# Designing a nanobody against a Flavobacterium acyl carrier protein

The target was an acyl carrier protein from Flavobacterium, a member of the family that carries growing acyl chains during fatty acid synthesis. The site spanned helices and an adjoining loop, with hydrophobic side chains set among acidic ones. All structures and binding outcomes here were computed, not measured.

Target sequence: MNKQETIQELKAIVKPYILNQEAFDSLTEDTDFINDLKINSANLVDVILDIEEKYNILIDNESMERMINVKAAMAIIETKLAEKSSESPEK

Starting nanobody: EVQLVESGGGQVETGGSLRLSCQASGSVSSIGRMAWFRQRPGKEREFVATIIMEDGSTTYGSSVKGRFTISRDNAKSTVYLQMNSLKPEDTAVYYCYAGLRSGRSWGQGTQVTVSS

Co-folded model of the target and the binder:
């Protein structure tokens, strides 16, 4: 998984829900979705479901609680993609 | 495989109420989450409400919080959306969503129209 590409994809996913444009423009791996981007907790569910749709994965409740910043989101995506691959037939 | 069937949509005046239902069938034991989304004309699909099936915890979109309530009946594999104090901006096609361990399912949608 390309970290820079995933960061840009996450940036596009969160863009509709952010209330802090300056934090969005300066987004890094450490950028916090709620505290920095000011995404309210209801819209964080939108972000999670958009991630699920983008990558075709299921993010469980424990993983949602850990998805506080961009770095955590990338780690969860990587983990859930690995789980999906082990459940699917290989090519 | 999980199939989702929505019902309860229709027309109602501003300030009115509607109750949507979504019944899941098939491999329903694998459902981790159910949710409602809506799509207003010309807009992207937006989040309305979700419920985690294991613990019953709920979350709502900011535009519906305090007016809409999601609930479940696990014995019937059904979730409900009680919509109160409806506004014209609530007019949309409402979609049911089920998140599975390794996939997802969407309903076909039900139209809700709120007239002034």
């Amino acid at each position: 998984m390309n970290k820079q590409e995933t960061i840009q994809e996450l940036k596009a996913i969160v863009k509709p829900y952010i209330l802090n444009q300056e934090a969005f423009d300066s987004l890094t791996e450490d950028t916090d979705f709620i505290n920095d981007l000011k995404i309210n907790s209801a819209n964080l569910v939108d972000v999670i479901l958009d991630i699920e749709e983008k990558y075709n994965i299921l993010i469980d409740n424990e993983s949602m609680e850990r998805m506080i910043n961009v770095k955590a989101a990338m780690a969860i995506i990587e983990t859930k993609l690995a789980e999906k691959s082990s459940e699917s037939p290989e090519k | 495989e999980v199939q989702l069937v929505e019902s309860g949509g229709g027309q109602v005046e501003t300030g009115g109420s509607l109750r949507l239902s979504c019944q899941a069938s098939g491999s329903v034991s694998s459902i981790g989450r159910m949710a409602w989304f809506r799509q207003r004309p010309g807009k992207e699909r937006e989040f309305v409400a979700t419920i985690i099936m294991e613990d019953g915890s709920t979350t709502y979109g900011s535009s519906v919080k305090g007016r809409f309530t999601i609930s479940r009946d696990n014995a019937k594999s059904t979730v409900y959306l009680q919509m109160n104090s409806l506004k014209p901006e609530d007019t949309a096609v409402y979609y049911c969503y089920a998140g599975l361990r390794s996939g997802r399912s969407w309903g076909q949608g039900t139209q809700v129209t709120v007239s002034s």

Numbering runs sequentially along each chain, without an antibody numbering scheme. At the start, the binder's R33, in CDR1, lay against target L49, formed a salt bridge with target E52 and hydrogen-bonded to the backbone of target I59. Its framework F47 covered target A42 and V45, and its CDR3 residue Y97 rested on target L49. Each step was made on the baseline, the best design up to that point.

## Step 1: G32L, G99L and R104I

Against the starting design, the variant with G32L, G99L and R104I won on predicted affinity and became the baseline. Neither glycine had held a steady contact. Now L32 in CDR1 and L99 in CDR3 both met target L58, and L99 also reached target E52. I104 settled against target E53, which the arginine had only grazed.

The pose shifted: binder R33 gained contact with target L58, the G103 backbone hydrogen-bonded to target N56, and Y97 drew back from target L49. Burying the hydrophobic L58 plausibly helped, though no single replacement could be credited.

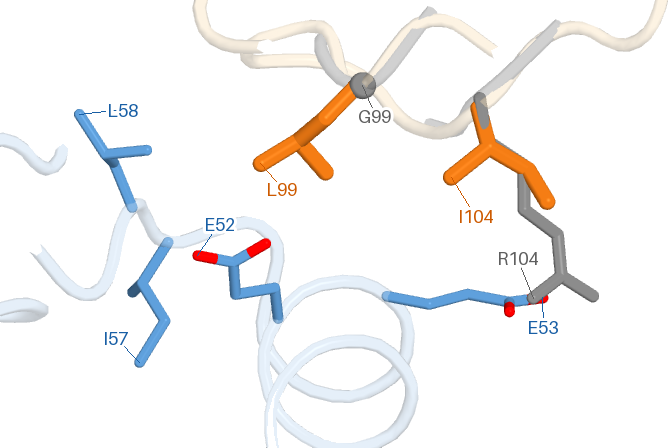
R104I and G99L near target E52, E53, I57 and L58, with the old binder laid onto the new pose (old side chains gray, new ones orange, target residues blue). Throughout, dashed lines are the polar contacts of just the one model drawn; the text goes by what most predictions agree on, which may be fewer bonds.

## Step 2: T59Y and Y97F

Relative to the baseline, T59Y with Y97F seemed to strongly disfavor complex formation in the prediction, and both were dropped. T59 in CDR2 had brushed target V45 and N61, and Y97 had brushed target L49. The variant could not be placed reliably on the target. Added bulk at 59 or the missing hydroxyl at 97 may have mattered, but such light contacts did not explain the loss.

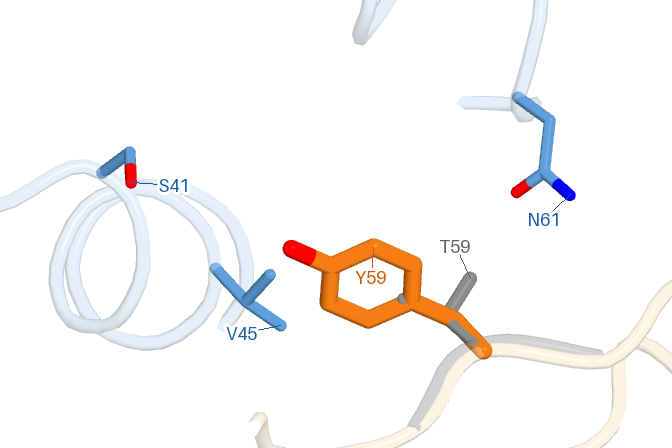
T59Y near target S41, V45 and N61, with the variant laid onto the earlier pose.

## Step 3: S57A

Once S57A was adopted, the binder was predicted to bind more tightly, and it became the baseline. This CDR2 serine had hydrogen-bonded to target N61, whereas alanine only skimmed it. The contacts did not account for the gain. Possibly the bond had not repaid the cost of stripping water from the hydroxyl.

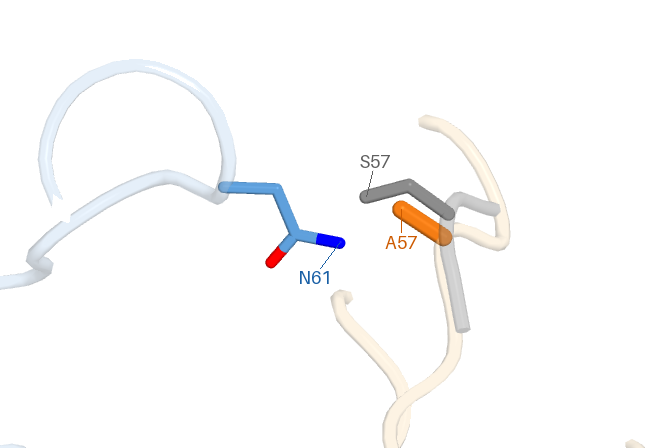
S57A beside target N61.

## Step 4: T58K and L99I

Against the baseline, the T58K and L99I variant lost heavily on predicted affinity and was discarded. Binder T58 had lain loosely by target N61, while L99 had pressed on target E52 and L58. No dependable pose remained. Isoleucine branches closer to the backbone than leucine and may have fitted poorly, but the new lysine could also have been responsible.

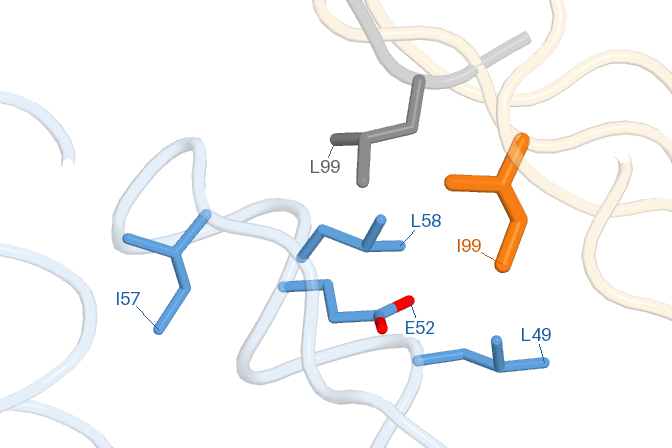
L99I near target L49, E52, I57 and L58.

## Step 5: L32K, S102D and G103I

Relative to the baseline, L32K, S102D and G103I together were predicted to disfavor the complex sharply, and none was kept. L32 had covered target L58, and the CDR3 residues S102 and G103 had been in light contact with target N56. The new arrangement was uncertain. A charge replacing a hydrophobic contact, a carboxylate near an acidic surface and the loss of a flexible glycine were all possible causes.

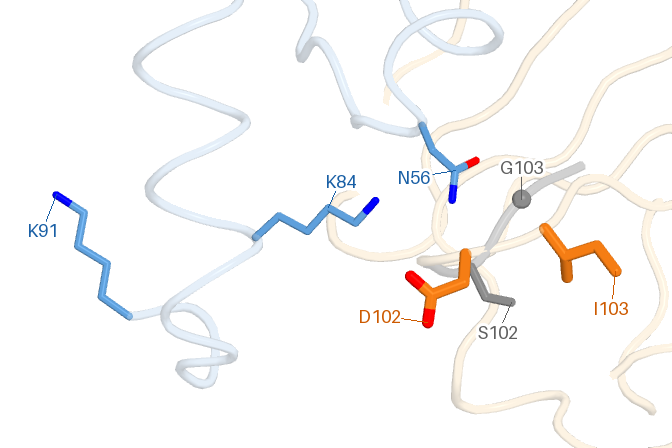
S102D and G103I near target N56, K84 and K91.

## Step 6: A57T, L99N and S102D

With A57T, L99N and S102D in place, the binder was expected to bind far more loosely, so the baseline stood. A57 and S102 had only glanced off target N61 and N56, respectively, and the variant had no trustworthy pose. Polar asparagine would be a poor substitute for leucine against target L58, although its effect was not isolated.

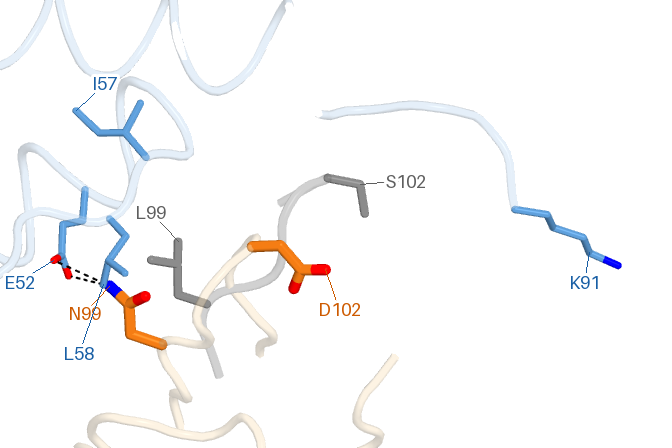
L99N and S102D near target E52, I57, L58 and K91.

## Step 7: A57S and Y97H

Against the baseline, the A57S and Y97H variant fell far behind on predicted affinity and was set aside. It gave no convincing pose. A57S merely restored the serine of the step 1 design, which had docked, so suspicion fell on the histidine. Y97 had made only faint contact with target L49 and E53, and may instead have supported the nanobody's own structure.

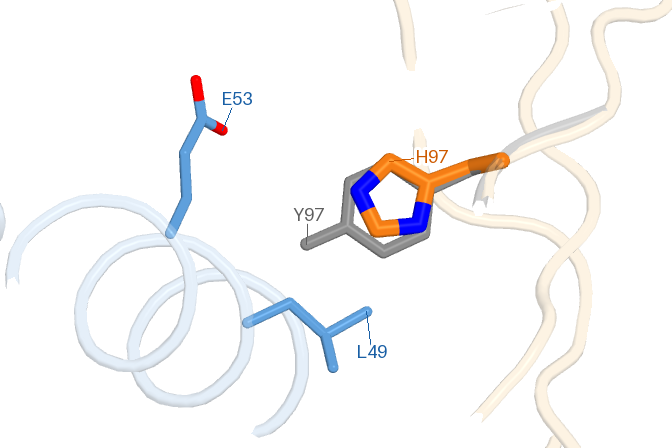
Y97H near target L49 and E53, with the variant laid onto the earlier pose.

## Step 8: R33L and R101I

Relative to the baseline, R33L with R101I seemed to make the modelled complex much less favorable, and the pair was dropped. Binder R33 had held target L49, E52, L58 and the I59 backbone, while R101 in CDR3 had formed a salt bridge with target E87. The variant's placement was unresolved. Aliphatic side chains could replace neither salt bridge, but the two losses could not be separated.

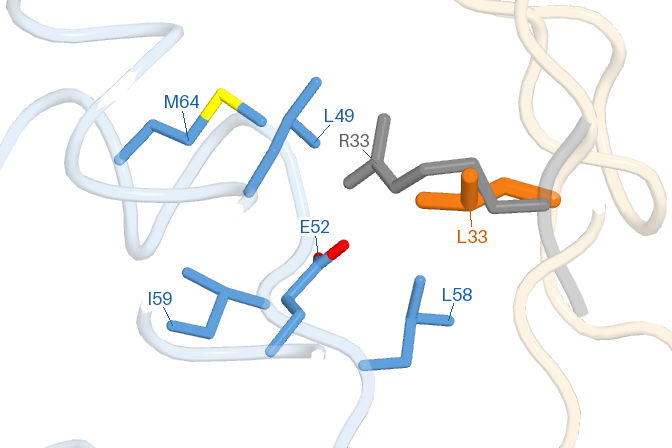
R33L near target L49, E52, L58, I59 and M64, with the variant laid onto the earlier pose.

## Step 9: R33N

Once R33N was introduced, predicted binding became much looser, and arginine was retained. No reliable pose emerged. Asparagine can hydrogen-bond, but it is short and neutral. It probably could neither span the target's L49 and L58 nor replace the charge that had paired with target E52.

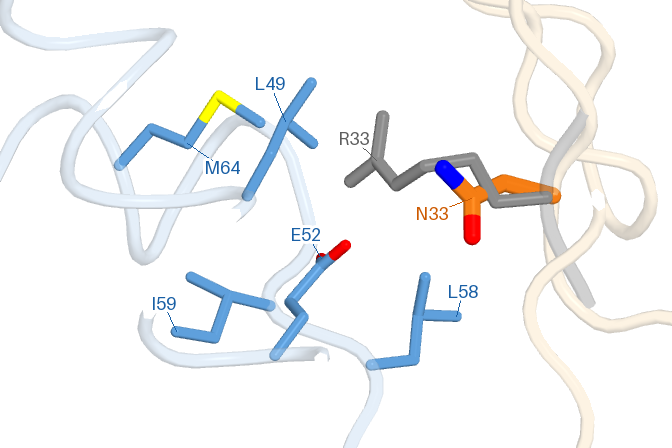
R33N near target L49, E52, L58, I59 and M64, with the variant laid onto the earlier pose.

## Step 10: L99G

Against the baseline, the L99G variant lost by a wide margin on predicted affinity, so leucine stayed. The side chain that had met target E52 and L58 was gone, and the pose became uncertain. The starting design had docked with glycine here, which suggested that the shifted arrangement had come to depend on L99.

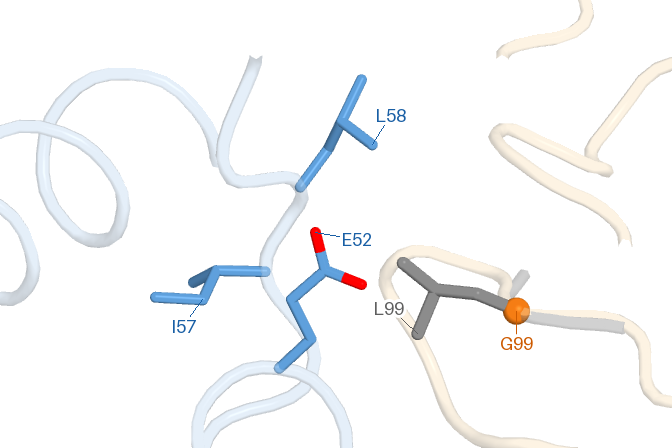
L99G near target E52, I57 and L58, with the variant laid onto the earlier pose.

## Step 11: R101Y and I104N

Relative to the baseline, R101Y with I104N seemed to strongly favor the predicted complex, and this variant became the baseline. Position 101 gave up its salt bridge with target E87. The tyrosine instead lay against target I57 and K84, with a backbone hydrogen bond to K84. N104 only brushed target E53 and N56, while the binder's L100 gained a backbone hydrogen bond to target N56.

An aromatic ring suits both an isoleucine and the hydrocarbon stem of a lysine, and may have offered more than an exposed salt bridge. The gain nevertheless belonged to the pair.

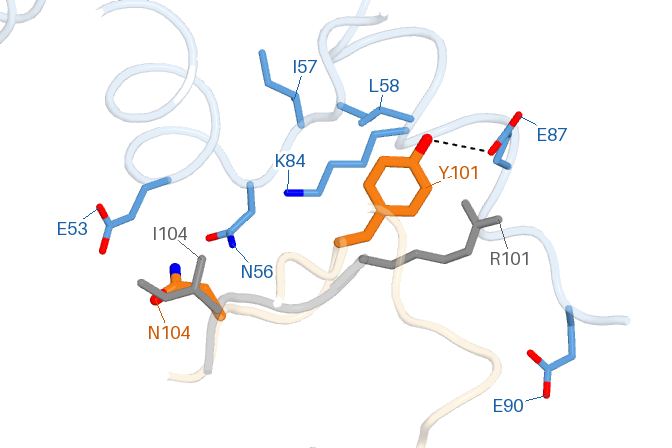
R101Y and I104N near target E53, N56, I57, L58, K84, E87 and E90.

## Step 12: L32Y

With L32Y in place, the binder was predicted to bind much more loosely, and leucine was kept. The tyrosine left target L58 for D60 and N61, and the pose moved. Binder I52 lost target D60, L100 lost its hydrogen bond to target N56, and Y101 lost target I57. The larger ring apparently could not fit where leucine had, and the cost spread across all three CDRs.

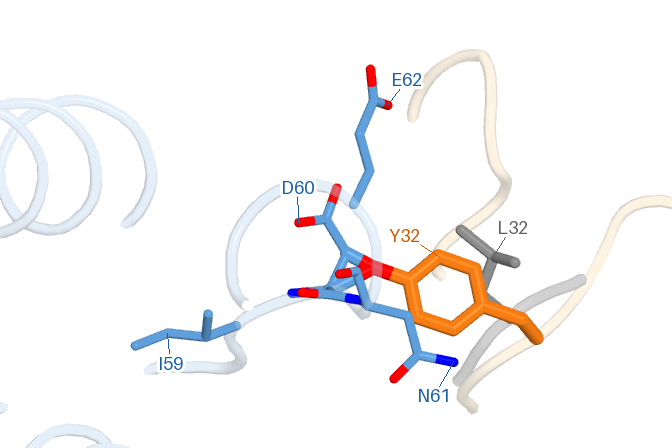
L32Y near target I59, D60, N61 and E62, with the old binder laid onto the new pose.

## Step 13: T58V and Y101W

Against the baseline, the T58V and Y101W variant lost on predicted affinity and was not carried forward. V58 grazed target N61 just as threonine had. W101 kept both interactions with target K84 but traded target I57 for P89. Losing I57 was a plausible cause, though T58V could not be excluded.

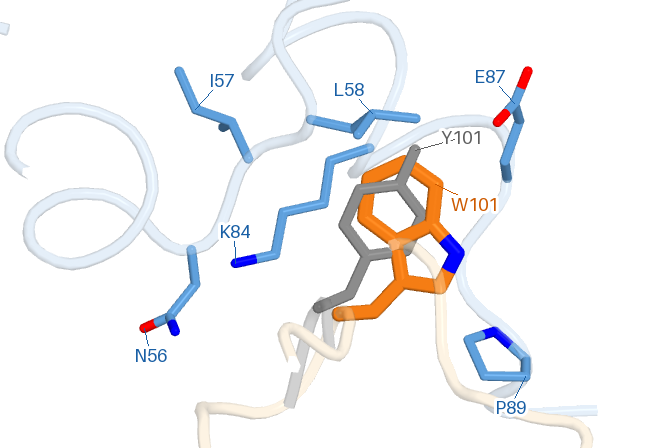
Y101W near target N56, I57, L58, K84, E87 and P89.

## Step 14: R33T and Y97D

Relative to the baseline, R33T with Y97D was computed to disfavor the complex severely, and both were discarded. No credible pose was found. Threonine lacked the reach and charge that R33 had brought to target E52, and aspartate put a negative charge where Y97 had skirted target E53. Either could have done the damage.

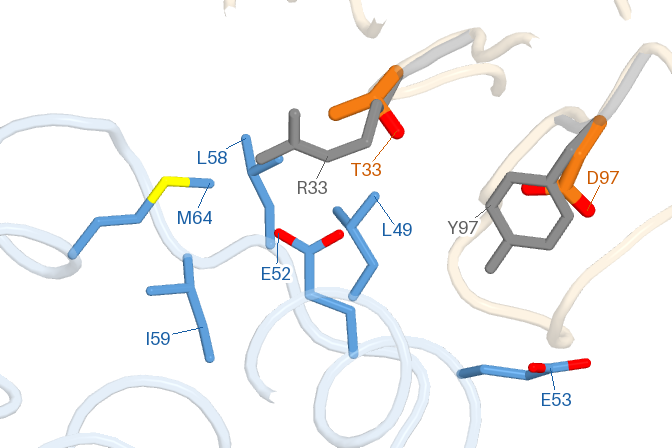
R33T and Y97D near target L49, E52, E53, L58, I59 and M64, with the variant laid onto the earlier pose.

## Step 15: R33K

Once R33K was made, the binder was expected to hold the target far more loosely, so arginine stayed. Lysine preserved the positive charge, yet the variant could not be positioned with confidence. Arginine's flat guanidinium group offers several hydrogen-bond donors, which probably let it engage target E52 and the I59 backbone at once.

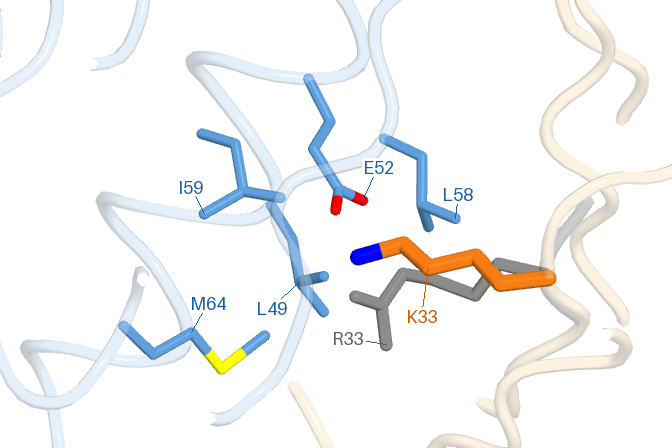
R33K near target L49, E52, L58, I59 and M64, with the variant laid onto the earlier pose.

## Step 16: Y101E

Against the baseline, the Y101E variant lost on predicted affinity, and tyrosine was retained. Glutamate made only marginal contact with target N56 and K84, giving up the packing on target I57 and K84 and the backbone hydrogen bond. No salt bridge with the lysine appeared, suggesting that this spot rewarded nonpolar packing more than an opposite charge.

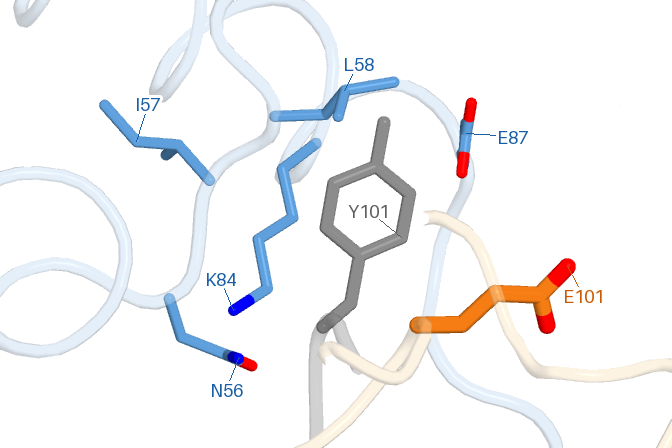
Y101E near target N56, I57, L58, K84 and E87.

## The final design

The best design came from step 11 and carried G32L, S57A, G99L, R101Y and R104N relative to the start. Its predicted binding was far better than the starting nanobody's, and its interface was modelled with confidence.

Final nanobody: EVQLVESGGGQVETGGSLRLSCQASGSVSSILRMAWFRQRPGKEREFVATIIMEDGATTYGSSVKGRFTISRDNAKSTVYLQMNSLKPEDTAVYYCYALLYSGNSWGQGTQVTVSS

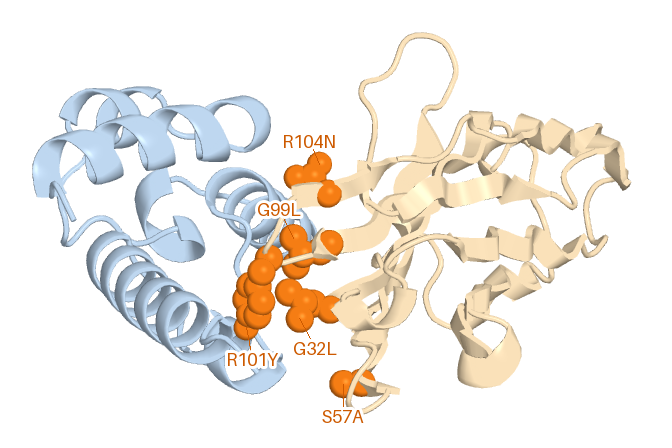
The whole final complex, with the target pale blue, the binder pale orange and side chains that differ from the start as orange spheres.

## What this target wants from a binder

The predictions favor arginine at binder position 33, reaching target E52 and the I59 backbone while lying across L49 and L58. They favor leucines at 32 and 99 around target L58, and tyrosine at 101 against target I57 and K84. Alanine was preferred to serine at 57.

The binder's F37, F47 and T59 covered the target's V45 and L49 patch, and its I52 met target L58 and D60. Backbone hydrogen bonds from L100 and G103 to target N56, and from F47 to target D46, completed the interface. None of these positions was tested alone.

The predictions argue against replacing R33, even with lysine, and against tyrosine at 32, glycine at 99 or glutamate at 101. Y97 also seems best left alone, since every variant that changed it fared much worse, though each carried another replacement.